# Tuning a nanobody against a SnoaL-like domain-containing protein

Target sequence: MTTRTSDARAVLERYLDALTEGRLDAIADSFTEDATWCLHGDLPLSGIRWGREDIMSFLVGAGSLYEPGTQQFDFGTLIAEGDTAVLEWRVRGIASATGLPYDNEYCGIFEIVDGRISAVREYLDSLHASEVLFTPERV

Starting nanobody: QVQLQESGGGLVQPGGSLRLSCAASGSSIEGYVVGWYRQAPGKQREPVAISANPGIILYAEPVKGRFTISRDNAQNKVYLQMNSLKPEDTAVYYCWLFKVQSDERSWGQGTQVTVSS

Modelled complex:
């Protein structure tokens, strides 16, 4: 029997470091080639991204939802057991679409295969996101 | 539908510079995520530089400090300034656009960059 708590935690921490430092190749390398990323809910961006390239587009492109320089991430609770890690995080910024402050709390479940993220299931407050990030632009 | 055409590739000696240009047509690039990918022979296509907006620009580690992505929304162009080129930068370089809100992607046809003595 093998404990994998430190392995899954280490994989996730490496990924978060790459995100924080903006290391594009390291972020991409954190995922298996056929990885999936599911944003749950009924938002315009809800659904499954299939494969590393689609995930990278989603992760980096999400920055365009915010006024430049306003996006802030705060990582919170990280729990790892076996090949699974759960992370809570907070995203704040000024939404480009509405000009309103966005402040949301997220939870993601990360599945690890061979030292890389193979699947992510992401949850957030959909009402807040819908009203602030995805509401049609006011004139 | 956005159409992309790269230019500016070619043969250059190690240590040299090139400026790649990507001309977009069919729609404004304003509001798009823009980027450059590259593919060396026998390897998978990899991201080189991506700009989500003026304040969010990410680079692959091997090109940090040497390559600069930029855009000109008025001329509808994306650029990649490549300095201090190395043989390992040899690849076909692809311009790429992504509209987050519609999950819409466009790729250029690619331009060859060859760095050799």

Residues are numbered sequentially along each chain, not by an antibody scheme. All structures here are computed, and every gain, loss or tie is an estimate rather than a measurement.

The site is largely helical, mixing nonpolar surface (target Leu24, Val60, Gly61, Gly63, Leu65) with acidic residues. The nanobody's CDR2 covers Leu24 and Val60, while CDR3 lies along Ser57, Gly61 and Leu65. Binder Arg45 and Arg105 form salt bridges with target Glu53 and Asp54, respectively. This design is the first lead, and each candidate is built on and compared with the current lead.

## I50W and A52T

Together, I50W and A52T in CDR2 are expected to reduce affinity. In the lead, Ile50 rests against target Leu24 and Val60, and Ala52 against Val60 and Gly63. The candidate cannot be placed reliably on the target. Both side chains grow, so crowding is plausible, but neither can be singled out.

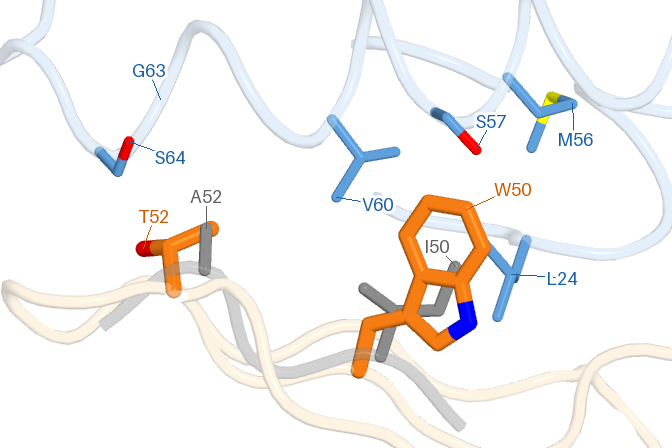
I50W and A52T near target Leu24, Val60 and Gly63, with old side chains in gray, new ones in orange and target residues in blue. Only one of the repeated predictions is pictured each time, with dashes for its possible hydrogen bonds; the text follows the consensus of the predictions, so the two can differ.

## F98L

F98L in CDR3 gives a poorer predicted binder. Phe98 lies against target Ser57 and Gly61, and with leucine the binding mode becomes uncertain. Glycine leaves the helix backbone exposed, and a flat ring probably covers it better than a smaller, branched side chain.

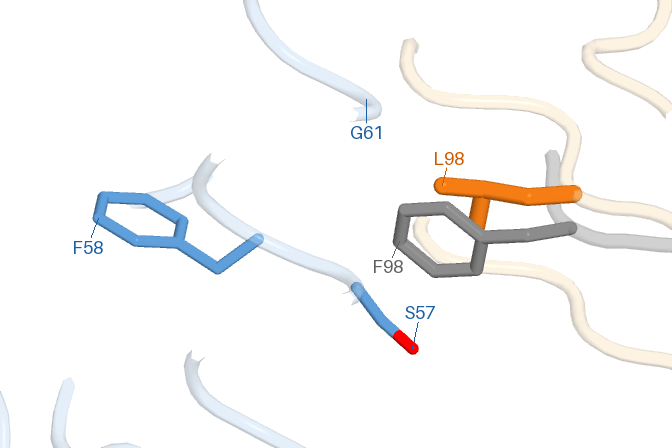
F98L beside target Ser57, Phe58 and Gly61.

## V33P

Predicted affinity is about the same with V33P in CDR1. Proline keeps valine's contact with target Gly61 and adds Ser64. Binder Tyr37 gains a hydrogen bond to target Ser57, while binder Ile56 leaves Gly63. The rearrangement brings no clear benefit, so Val33 stays.

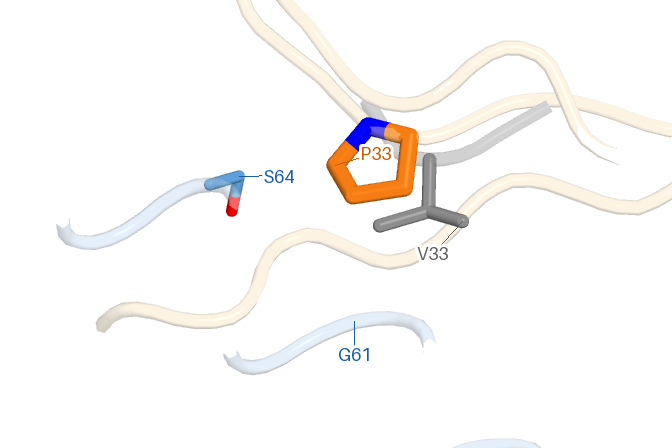
V33P beside target Gly61 and Ser64.

## Q101Y

Q101Y in CDR3 is expected to make little difference. Glutamine only grazes target Leu65, whereas tyrosine settles against Leu65 and Phe134, natural partners for an aromatic ring. However, binder Val100 loses its own contact with Leu65, which may cancel the gain. The lead is unchanged.

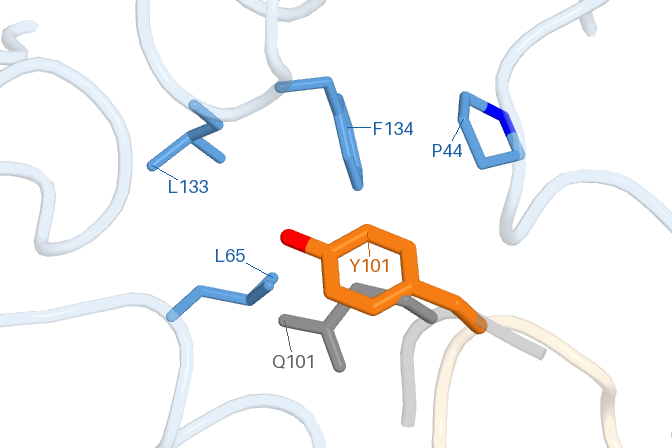
Q101Y near target Leu65, Leu133 and Phe134.

## A52M

A52M is predicted to be roughly neutral. Methionine touches target Val60 and Gly63, just as alanine does, while nearby contacts shift: binder Ile56 trades Gly63 for Pro68, and binder Leu58 loses Val60. A longer, flexible side chain apparently fits here, but it is not kept.

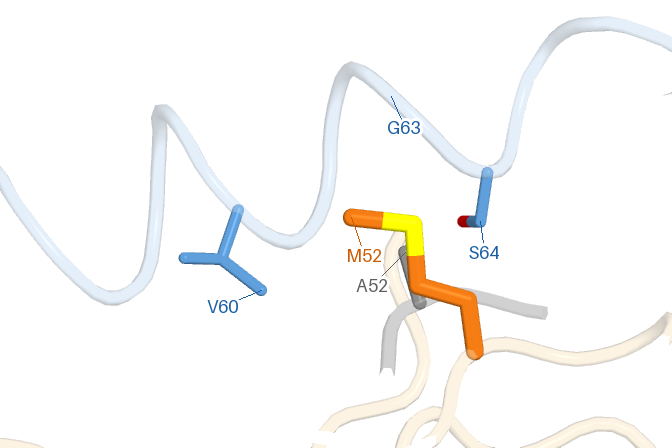
A52M beside target Val60, Gly63 and Ser64.

## V33A and Q101Y

Combining V33A with Q101Y is expected to enhance affinity greatly. Ala33 largely withdraws from target Gly61, and Tyr101 now reaches Ala97 as well as Leu65 and Phe134. Binder Val100 gives up target Leu45 and Gly61.

Since Q101Y alone is neutral, V33A evidently matters, perhaps by giving CDR3 room to seat the tyrosine. Alanine is not tested alone, so the gain may need both changes. The pair becomes the current lead.

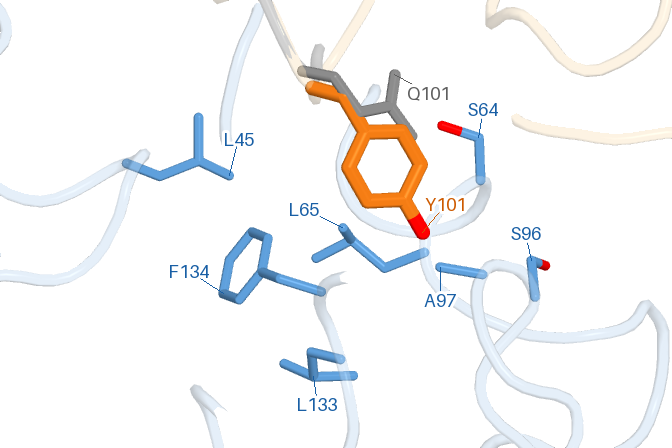
Q101Y among target Leu65, Ala97 and Phe134.

## L58G and F98L

With L58G and F98L, the candidate is expected to be a much weaker binder. In the lead, Leu58 of CDR2 covers target Gly22, Leu24 and Val60, and Phe98 touches Ser57, Phe58 and Gly61. No dependable complex emerges. Both loops lose nonpolar surface at once, leaving glycine's share of the loss unclear.

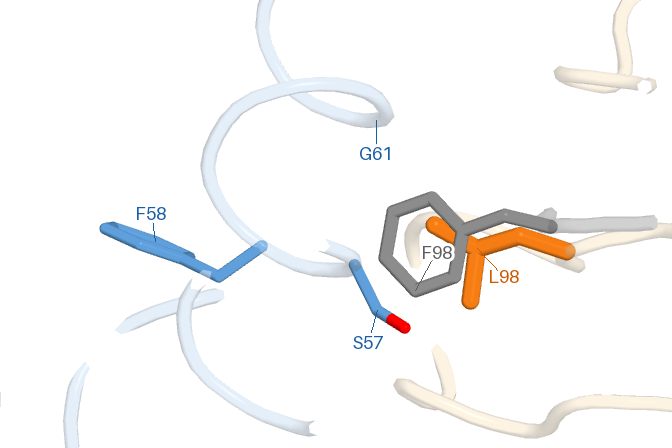
F98L next to target Ser57, Phe58 and Gly61.

## F98L and D103Q

Pairing F98L with D103Q in CDR3 is expected to hurt. Leu98 keeps target Ser57 but loses Phe58 and Gly61. At position 103, aspartate's salt bridge with target Arg49 gives way to glutamine contacts with Leu45 and Phe58, including a hydrogen bond to the latter's backbone. Binder Asn53 also loses its hydrogen bond to target Gly63. Given its earlier result, F98L is the likelier cause.

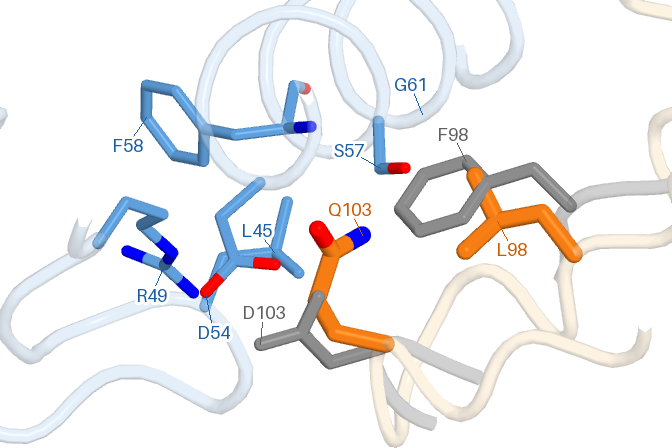
D103Q and F98L near target Leu45, Arg49, Ser57, Phe58 and Gly61.

## L58V and Y101R

L58V with Y101R makes a far poorer predicted binder, whose position on the target is unresolved. Valine shortens the side chain covering target Leu24 and Val60, and arginine brings a charge where tyrosine meets Leu65, Ala97 and Phe134. Either could be responsible.

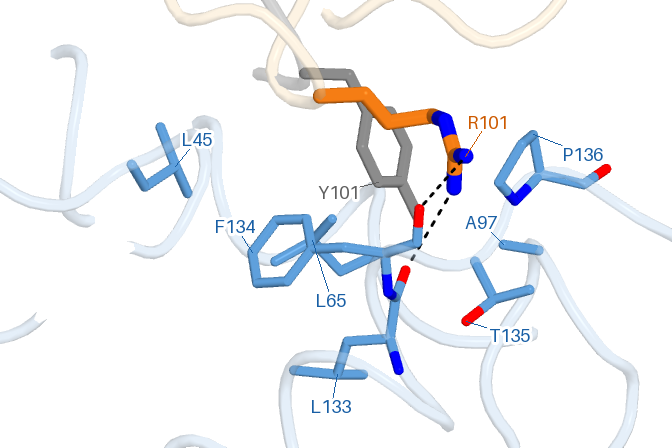
Y101R near target Leu65, Ala97 and Phe134.

## F98L and R105S

F98L plus R105S is expected to reduce affinity sharply. The lead's Arg105, in CDR3, lies against target Ser57 and forms a salt bridge with Asp54. Serine is too short and uncharged to do the same, and the ring at 98 is gone too. Without a trustworthy model of the complex, the two effects cannot be separated.

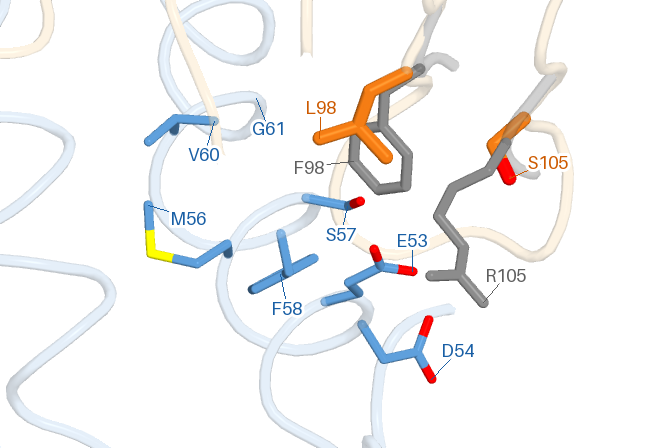
R105S and F98L, laid onto the earlier design's pose, near target Glu53, Asp54, Ser57 and Phe58.

## I50V and F98L

A much weaker binder is expected from I50V with F98L. Valine removes just one carbon from the side chain facing target Leu24 and Val60, yet this candidate also lacks a convincing placement. Because F98L is unfavorable alone, the result says little about valine itself.

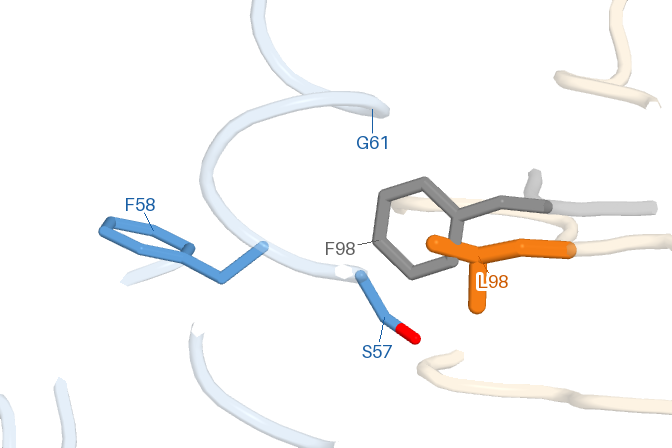
F98L alongside target Ser57, Phe58 and Gly61.

## I50Y and I56K

I50Y and I56K, both in CDR2, are expected to hurt considerably. Ile50 sits against target Leu24 and Val60, whereas Ile56 only brushes Gln71. No reliable arrangement is found for the candidate. As with tryptophan, a large ring may not fit at 50, although lysine could contribute.

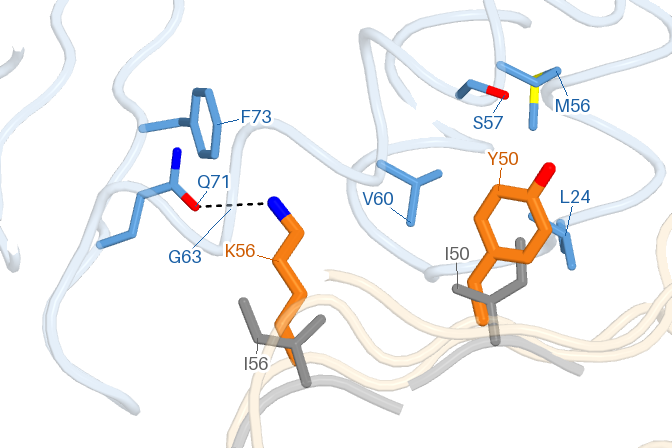
I50Y and I56K near target Leu24, Val60 and Gln71.

## D103Q

On its own, D103Q is expected to help. Glutamine replaces the salt bridge to target Arg49 with a hydrogen bond and also rests on Leu45. A longer, neutral side chain may better suit this boundary between charged and nonpolar surface. Binder Ala52 gains contact with target Val60 and a backbone hydrogen bond to Ser64, and Val100 returns to Gly61, though Tyr101 loses Ala97.

This candidate becomes the current lead, supporting the inference that F98L spoiled the earlier pairing.

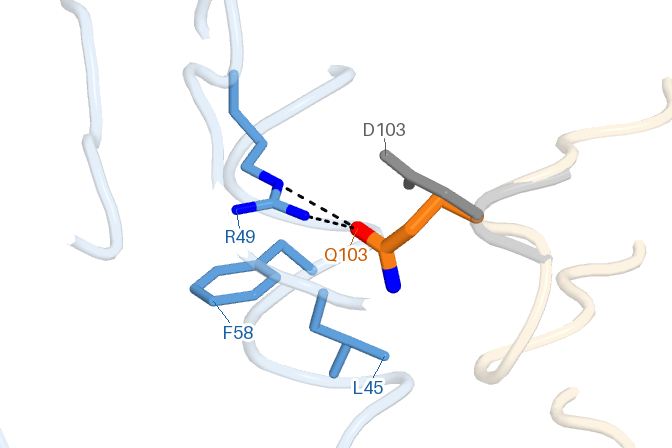
D103Q beside target Leu45, Arg49 and Phe58.

## F98L and Y101K

Together, F98L and Y101K are expected to weaken binding greatly. Leu98 again retains only target Ser57. Lys101 abandons Leu65 and Phe134 and merely skims Pro44, while binder Ala52 and Asn53 lose their hydrogen bonds to the target. Removing both rings probably loosens CDR3 enough to disturb CDR2.

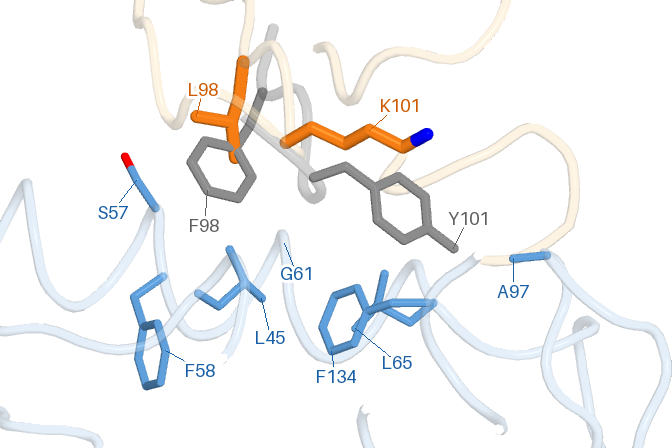
Y101K and F98L near target Ser57, Phe58, Gly61, Leu65 and Phe134.

## A52I and I57L

A52I with I57L in CDR2 yields a better predicted binder. Alanine touches target Val60 and hydrogen-bonds to Ser64 through its backbone; isoleucine instead lies against Val60, Gly63 and Ser64. Binder Asn53 loses its hydrogen bond to Gly63, and binder Leu58 leaves Val60.

Neither residue at 57 makes lasting target contact, which points toward Ile52, but no candidate isolates it. Methionine's neutral result suggests that size alone is not enough. Both changes are kept.

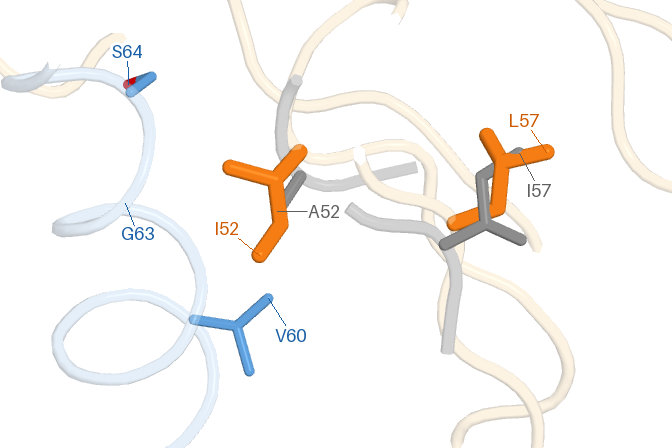
A52I and I57L, with target Val60, Gly63 and Ser64.

## The resulting nanobody

This last lead is the best overall. It carries V33A, A52I, I57L, Q101Y and D103Q, has a confidently modelled interface, and is expected to bind far more strongly than the start.

Final sequence: QVQLQESGGGLVQPGGSLRLSCAASGSSIEGYAVGWYRQAPGKQREPVAISINPGILLYAEPVKGRFTISRDNAQNKVYLQMNSLKPEDTAVYYCWLFKVYSQERSWGQGTQVTVSS

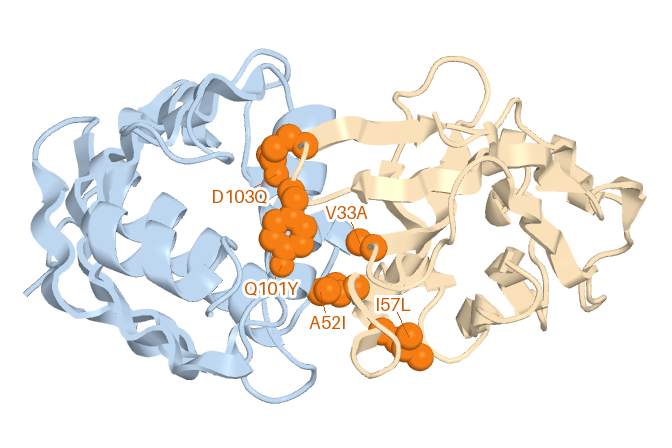
The whole final complex, with the target in pale blue, the binder in pale orange and side chains that differ from the start as orange spheres.

## What this target wants

The predictions favor aromatic rings in CDR3: Phe98 over target Ser57, Phe58 and Gly61, and Tyr101 against Leu65 and Phe134, accompanied by a small alanine at binder position 33. In CDR2, they favor aliphatic Ile50, Ile52 and Leu58 across the surface running from target Leu24 to Ser64.

Among polar contacts, neutral Gln103 is preferred to aspartate opposite target Arg49 and Leu45. Binder Arg45 and Arg105 complement target Glu53 and Asp54, and the backbone hydrogen bonds from binder Tyr59 and Glu61 to target Leu24 and Asp25 persist in the final design.

The clearest change to avoid is leucine at 98. Large rings or valine at 50, smaller residues at 58, positive charges at 101 and serine at 105 also appear only in poorer predicted binders, though always alongside another change.